The target is peptidase inhibitor I78 from Sphingomonadales, or possibly one domain of it: MIHTGKLIAILPAAALAACATTSANEPGTPDAGNAETAMCDPAAAQSYVGQKATPQVGEQILDATGARQLRWGPPRTAFTMDFRQDRVNVMYDDAMTITQVTCG

The starting design is an 83-residue minibinder: DDDDDDERAERVARNAIINMQEMLQQFQALKARGASADEIDRLRNNMRYFLREFIEYLRERGNEPMFRRFLRIFRRFLRIIDQ

Co-folded model of the target and the binder:
Amino acid sequence: MIHTGKLIAILPAAALAACATTSANEPGTPDAGNAETAMCDPAAAQSYVGQKATPQVGEQILDATGARQLRWGPPRTAFTMDFRQDRVNVMYDDAMTITQVTCG
Amino acid sequence: DDDDDDERAERVARNAIINMQEMLQQFQALKARGASADEIDRLRNNMRYFLREFIEYLRERGNEPMFRRFLRIFRRFLRIIDQ
Repeated sequence: MIHTGKLIAILPAAALAACATTSANEPGTPDAGNAETAMCDPAAAQSYVGQKATPQVGEQILDATGARQLRWGPPRTAFTMDFRQDRVNVMYDDAMTITQVTCG
Repeated sequence: DDDDDDERAERVARNAIINMQEMLQQFQALKARGASADEIDRLRNNMRYFLREFIEYLRERGNEPMFRRFLRIFRRFLRIIDQ
């Protein structure tokens, strides 16, 4: 025997136009990301093509490109190119002469 | 100042260790798959060149304990590839 209905008055709260103004305009702040991410400018190091592959030249390439990592690439070796924005790759030949400078 | 030069040399040495480890993996893979003696010797000679250059580069920069540790690591790589 059941004879009481509970009146549940559910008022629909009109979701106000809260605002289209929106917080949608606030993507993550790109400024903080720049401070942590080194960039690599390969154009700054093209004058080193033709020079000898030595640690001192490598130091100069790091300074010129802004890269954090340098990878010497020996001839006829297939290193996998996983892209790294902060790495400079310095390729050289059997005479230890730098042939190519790239970022990645 | 000398502190800037030491920091730069430390960065060069740390990068070189990672790079020589990658080359050592290639060297060992060549041997494991029975590559020709010429292929193996070319990579060995290439690695020996860089290891000697990094050793000399660090010896010119002083006696800091960190640089001595890097020198031991590079000399260990030389022993591995010459075996």

The site on the target includes a helix bearing Pro55, Leu62 and the acidic Glu59 and Asp63, strands presenting Gln69, Leu70, Trp72, Tyr92 and Met96, and loops carrying Pro74, Arg76 and Asp94. The binder meets it with two helices. Every structure and binding change described here comes from computation, and none has been observed experimentally. Each round makes substitutions in the reference, meaning the best design so far.

## Round 1: Asn15 to Phe

The Asn15 to Phe variant is predicted to be a better binder than the starting design. On the binder's first helix, Asn15 touches target Gln69 and hydrogen-bonds to the backbone of target Arg68. Phe gives up the bond but stays against Gln69, so burying a larger nonpolar surface may be worth more here. Phe15 is carried forward.

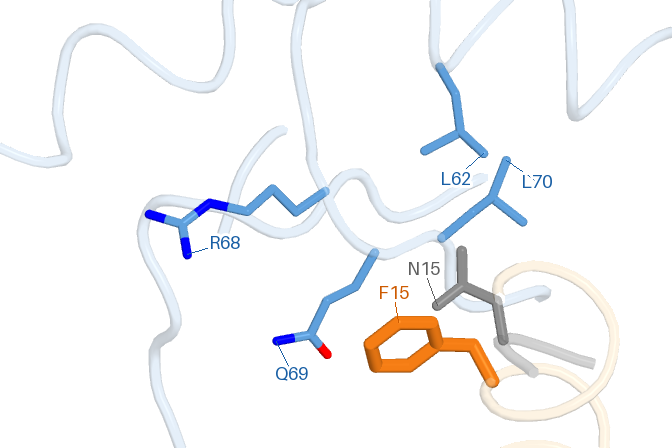
Asn15 (gray) to Phe (orange), with target Leu62, Arg68, Gln69 and Leu70 in blue. Only one of the repeated predictions is pictured each time, with dashes for its possible hydrogen bonds; the text follows the consensus of the predictions, so the two can differ.

## Round 2: Phe15 to Tyr, Phe54 to Gln

Together, Phe15 to Tyr and Phe54 to Gln render the modelled binder no more or less sticky toward the target. Tyr15 recovers the bond to the target's Arg68 backbone and reaches Leu70, while Gln54, on the second helix, still rests against target Pro55. The substitutions could both be neutral or could cancel out. Neither is kept.

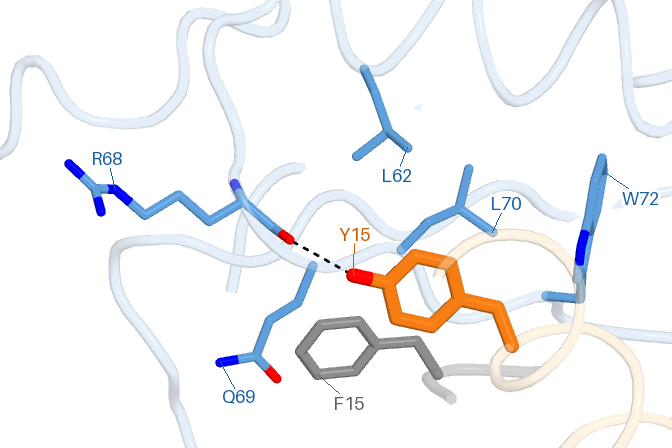
Phe15 to Tyr beside target Arg68, Gln69 and Leu70.

## Round 3: Phe50 to Leu

Predicted engagement of the target wanes with Phe50 to Leu. From the second helix, Phe50 nestles among target Ala53, Trp72, Tyr92 and Met96, whereas Leu reaches only the aromatic pair. The smaller side chain probably underfills this hydrophobic patch, and Phe50 stays.

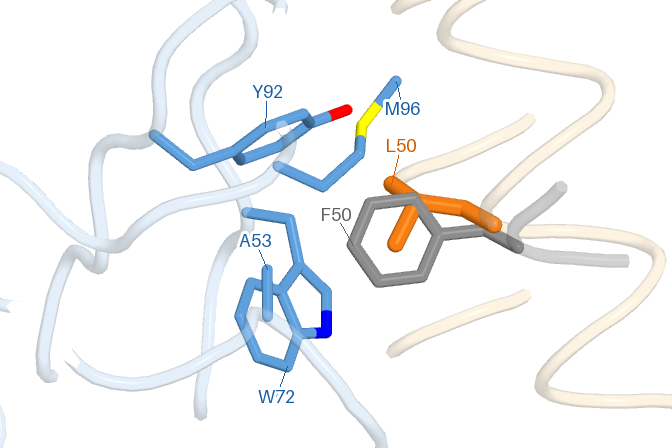
Phe50 to Leu among target Ala53, Trp72, Tyr92 and Met96.

## Round 4: Arg8 to Phe, Asn46 to Val

With Arg8 to Phe and Asn46 to Val in place, predicted binding is far weaker than for the reference. In the reference, Arg8 on the first helix forms a salt bridge with target Asp63, and Asn46 on the second hydrogen-bonds to target Tyr92. Neither replacement can make such bonds, but the variant cannot be placed reliably on the target, and the blame cannot be divided.

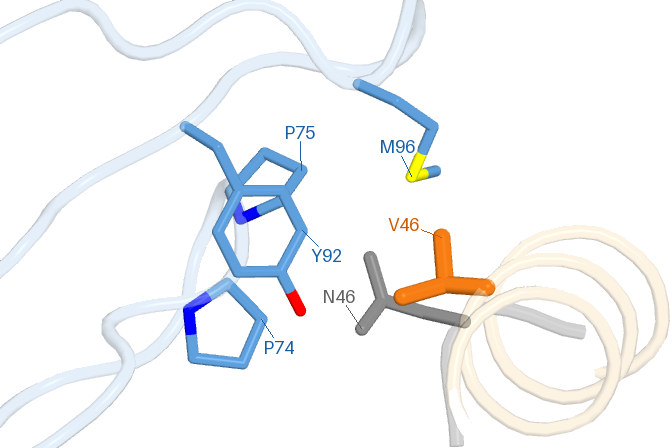
Asn46 to Val near target Pro74, Pro75, Tyr92 and Met96.

## Round 5: Asn19 to Ile

The Asn19 to Ile variant is predicted to be a far worse binder than the reference. Asn19, on the first helix, lies along target Arg71 and Trp72 and hydrogen-bonds to the latter's backbone. No dependable complex emerges for the variant, so we can only infer that a branched, wholly nonpolar side chain suits this spot poorly.

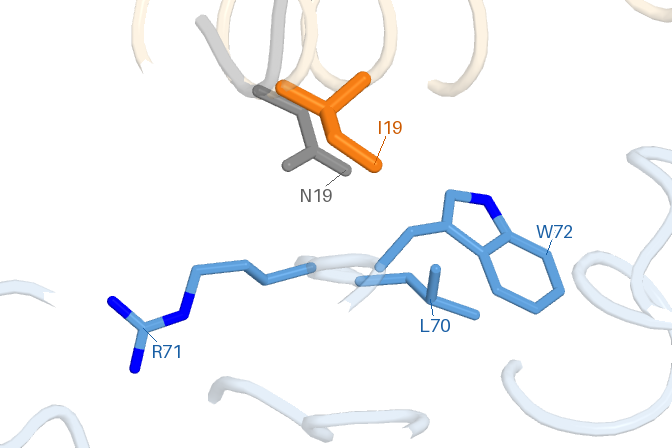
Asn19 to Ile, overlaid on the earlier design's pose, beside target Leu70, Arg71 and Trp72.

## Round 6: Asn19 to His, Phe50 to Leu

Combining Asn19 to His with Phe50 to Leu makes the modelled binder far less sticky. The binder shifts, with His19 meeting target Trp72 and Pro74 and hydrogen-bonding to Tyr92, while Leu50 retains only target Met96. Since Leu50 is already unfavorable alone, this pair cannot tell us what His19 does by itself.

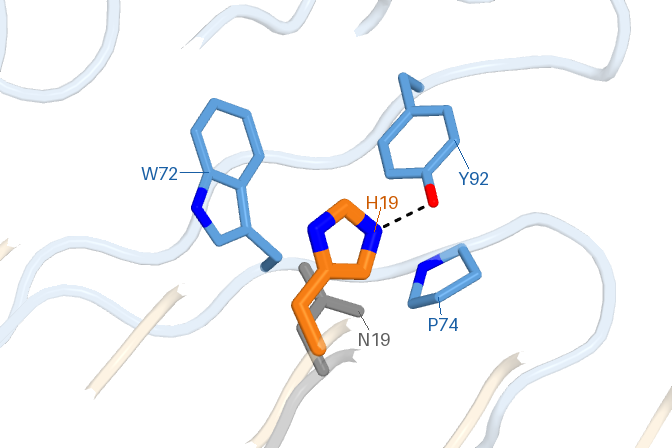
Asn19 to His near target Trp72, Pro74 and Tyr92, with the old binder overlaid on the new pose.

## Round 7: Met23 to Leu

Computed engagement falls sharply with Met23 to Leu. Met23, on the first helix, spans target Trp72 and Pro74, but Leu touches only Pro74. The contact change is modest for so large a loss; perhaps flexible, unbranched Met fits where a branched side chain cannot.

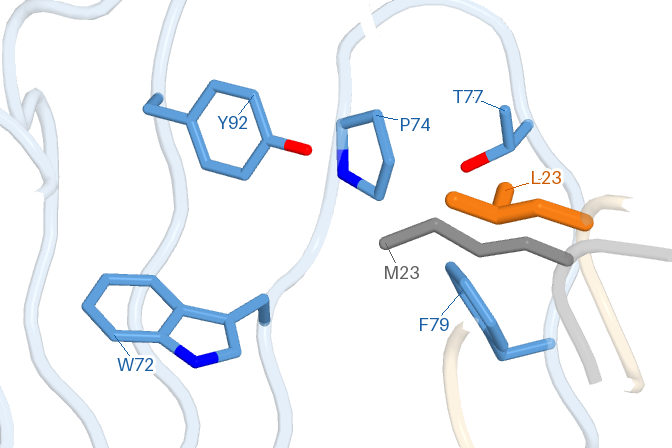
Met23 to Leu near target Trp72, Pro74, Phe79 and Tyr92.

## Round 8: Asn19 to His

With Asn19 to His alone, predicted binding is stronger than for the reference. His trades the bond to the target's Trp72 backbone for one to Tyr92 and sets its ring against Trp72, Pro74 and Tyr92. Binder Phe15 also reaches target Leu62, although binder Met23 loses its hold on target Trp72 and Pro74.

A ring that can also hydrogen-bond seems well matched to this aromatic patch, and His19 joins the reference. Notice that its pairing with Leu50 in round 6 conceals this benefit entirely.

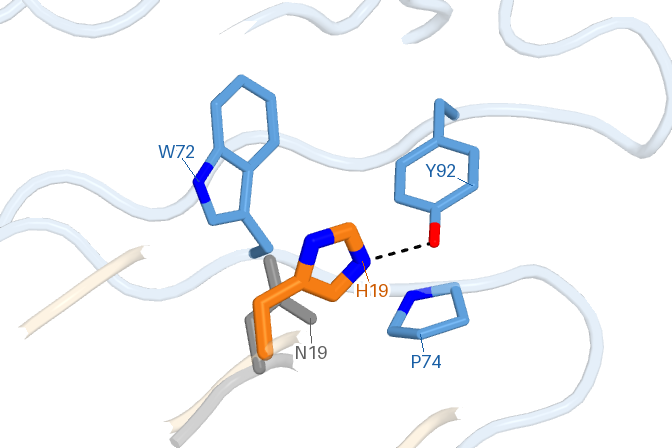
Asn19 to His beside target Trp72, Pro74 and Tyr92, with the old binder overlaid on the new pose.

## Round 9: Gln26 to Leu, Arg42 to Phe

The variant carrying Gln26 to Leu and Arg42 to Phe is predicted to be a worse binder. On the first helix, Leu26 loses Gln's hydrogen bond to target Thr77 and only grazes it. On the second, Phe42 leans on target Asp94 as Arg does. The lost bond is a plausible cause, though the pair does not isolate it.

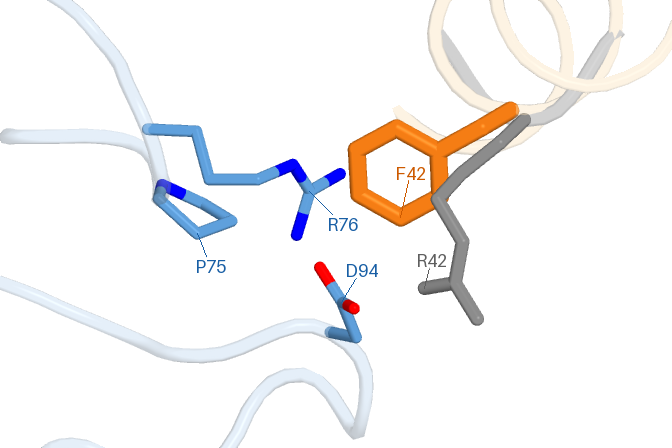
Arg42 to Phe near target Pro75, Arg76 and Asp94, with the old binder overlaid on the new pose.

## Round 10: Arg42 to Ile

Arg42 to Ile leaves the modelled binder about as sticky as before. Both side chains touch target Asp94, suggesting that this contact needs no positive charge. The reference keeps Arg42.

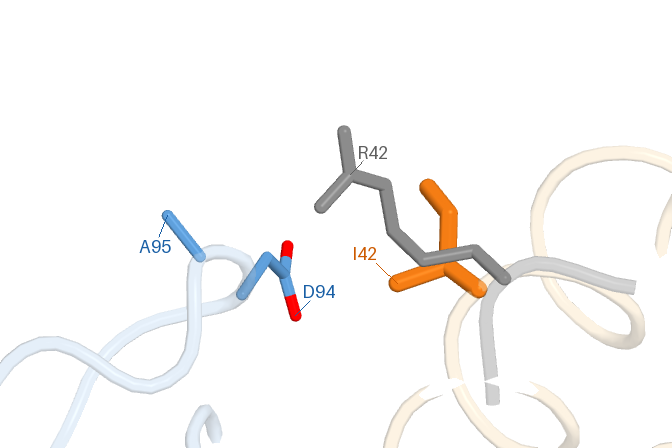
Arg42 to Ile beside target Asp94 and Ala95.

## Round 11: Phe15 to Leu

Predicted engagement holds steady with Phe15 to Leu. Leu keeps target Gln69 and Leu70 while losing Leu62, so a sizeable hydrophobic group appears sufficient even without a ring. Phe15 remains in the reference.

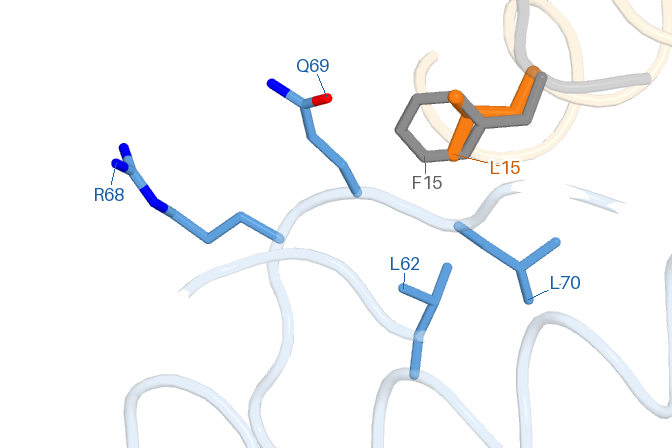
Phe15 to Leu beside target Leu62, Gln69 and Leu70.

## Round 12: Met23 to Tyr

With Met23 to Tyr in place, binding is expected to be far weaker. Met23 now merely brushes target Tyr92, whereas Tyr contacts target Pro74 and Tyr92 and hydrogen-bonds to the latter. These added contacts do not explain the loss, though the result with Leu also hints that this position favors a slender, flexible side chain.

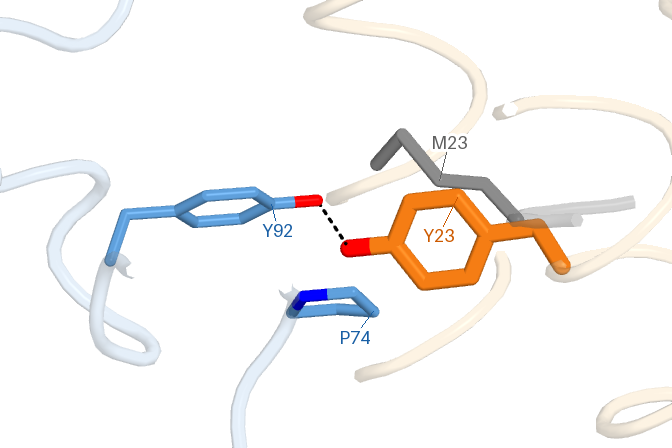
Met23 to Tyr beside target Pro74 and Tyr92.

## Round 13: Phe15 to Leu, Glu22 to Pro

The variant with Phe15 to Leu and Glu22 to Pro is predicted to be a far worse binder. Leu15 meets target Glu59, Leu62 and Leu70, while Pro22 loses Glu's faint contact with target Trp72. Binder Phe50 also parts from Trp72. Because Leu15 alone is tolerated, suspicion falls on proline, which lacks a backbone amide hydrogen and probably distorts the first helix.

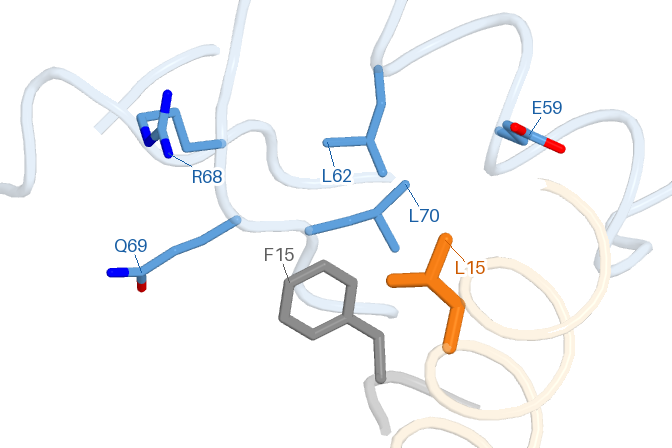
Phe15 to Leu near target Glu59, Leu62, Gln69 and Leu70.

## Round 14: Glu60 to Asp

Glu60 to Asp makes no appreciable difference to predicted stickiness. Glu60, on the second helix, scarcely reaches target Gln56, and the shorter Asp has no consistent partner. There is apparently little to lose at this edge, and Glu60 stays.

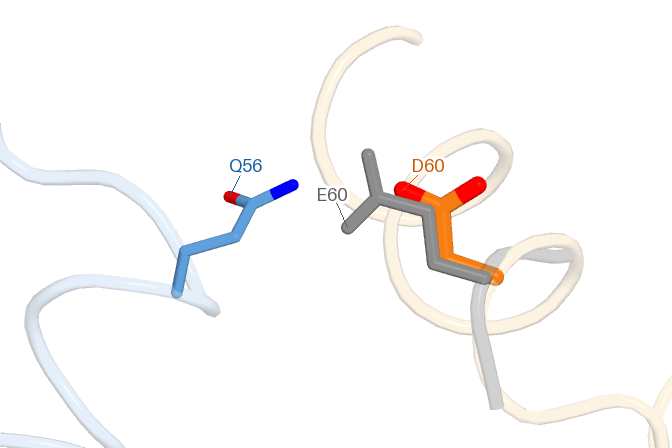
Glu60 to Asp near target Gln56.

## Round 15: Phe15 to Glu

Modelled engagement drops steeply with Phe15 to Glu. Of Phe's target partners, Leu62, Gln69 and Leu70, only Leu70 remains. Placing a carboxylate beside leucines, near an acidic helix, is probably costly, which fits the better showing of Phe and Leu here.

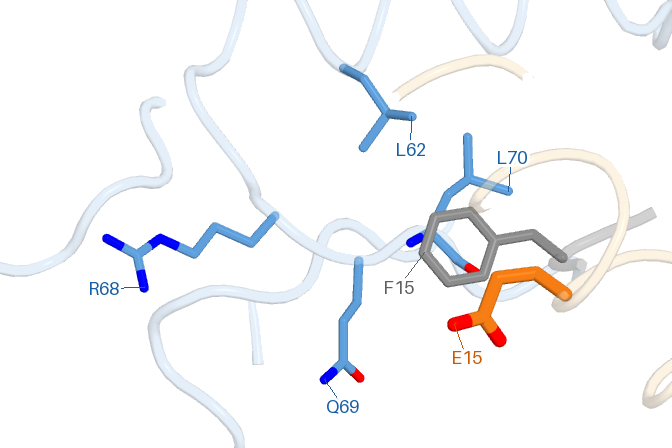
Phe15 to Glu beside target Leu62, Gln69 and Leu70.

## Round 16: Val12 to Arg

With Val12 to Arg in place, predicted binding is far weaker than for the reference. Val12, on the first helix, sits against target Pro55 and Glu59. Arg exchanges Pro55 for target Leu62 and forms no salt bridge despite the nearby acids. Its bulk may be hard to accommodate where the two proteins approach closely.

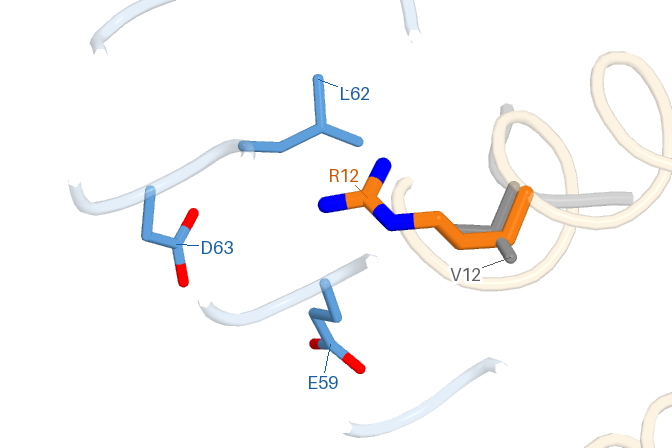
Val12 to Arg near target Glu59, Leu62 and Asp63, with the old binder overlaid on the new pose.

## Round 17: Phe54 to Tyr, Leu58 to Ile

The variant combining Phe54 to Tyr and Leu58 to Ile is predicted to be a better binder than the reference. Tyr54 preserves the ring contact with target Pro55 and adds a hydrogen bond to target Trp72. Position 58, also on the second helix, makes no lasting target contact as either Leu or Ile. The new bond is an appealing explanation, but neither substitution is tested alone. Both are carried forward.

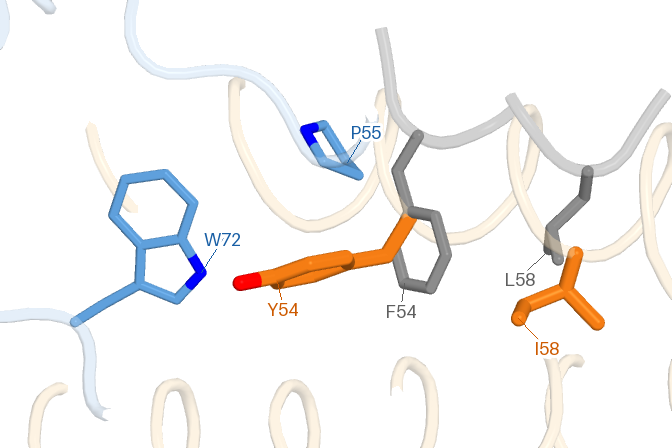
Phe54 to Tyr and Leu58 to Ile, with target Pro55 and Trp72.

## Round 18: Asn46 to Ile

Computed engagement persists essentially unchanged with Asn46 to Ile. Asn46 now hydrogen-bonds to target Asp94 and touches Met96; Ile instead lies against target Pro75, Tyr92 and Met96. Nonpolar contact seems to compensate for the lost bond. The reference retains Asn46.

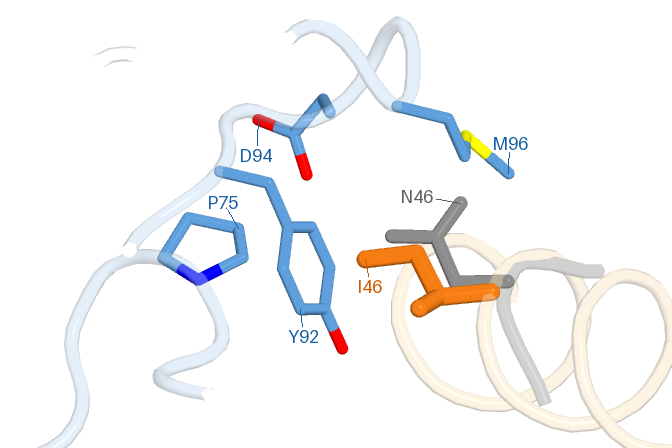
Asn46 to Ile among target Pro75, Tyr92, Asp94 and Met96.

## Round 19: Arg42 to Glu

With Arg42 to Glu in place, predicted binding is weaker than for the reference. Binder position 42 lies near two opposite target charges, Arg76 and Asp94. Glu turns repulsion from Arg76 into a salt bridge but puts a negative charge beside Asp94, which may cost more than the bridge returns. Arg42 stays.

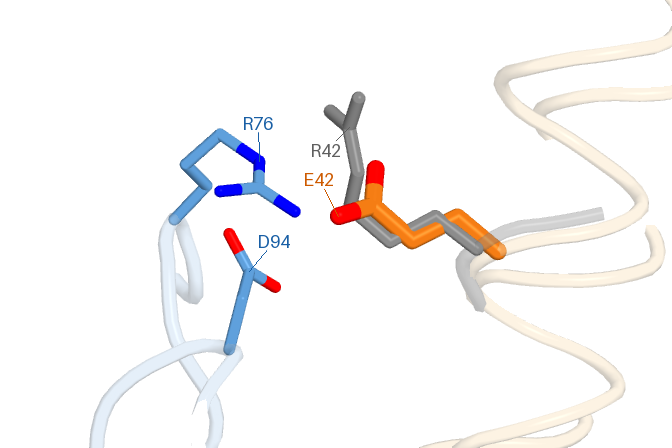
Arg42 to Glu with target Arg76 and Asp94.

## What the target favors

The best design is the reference from round 17, which carries Asn15 to Phe, Asn19 to His, Phe54 to Tyr and Leu58 to Ile. Its interface is modelled with confidence, and it is predicted to bind far better than the starting design.

Its sequence is: DDDDDDERAERVARFAIIHMQEMLQQFQALKARGASADEIDRLRNNMRYFLREYIEYIRERGNEPMFRRFLRIFRRFLRIIDQ

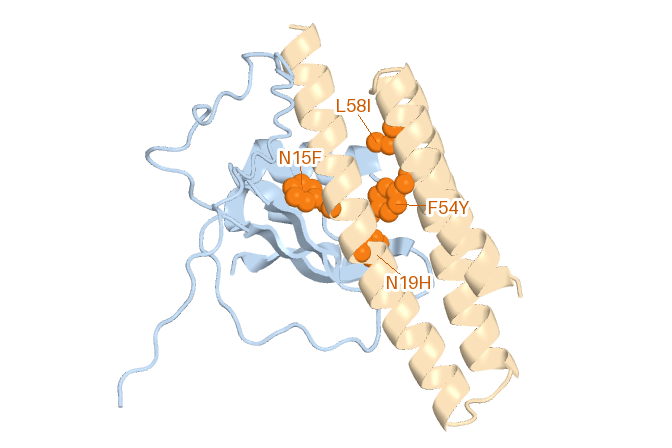
The final complex, with the target pale blue, the binder pale orange and the side chains changed from the start as orange spheres.

The predictions favor a set of binder rings around the target's Trp72 and Tyr92. Phe50 covers the hydrophobic patch better than Leu, and His19 combines ring contact with a hydrogen bond to Tyr92. Binder Tyr54, favored in company with Ile58, links target Pro55 and Trp72. Binder position 15 does well with a sizeable hydrophobic side chain, Phe or Leu, against target Gln69 and Leu70.

Around this core, the best design keeps polar contacts that are not tested individually. Binder Arg8, Tyr57 and Arg61 engage target Glu59, with Arg8 also bridging to Asp63. Binder Gln26 bonds to target Thr77, and binder Tyr49 to the backbone of target Ala53. There is some freedom elsewhere on the binder, since Ile is tolerated at 42 or 46 and Asp at 60.

The predictions argue against giving the binder Arg at 12, Glu at 15 or 42, Ile at 19, or a helix-breaking Pro at 22. They also favor keeping Met23 over Leu or Tyr, even when the replacement makes more contact with the target.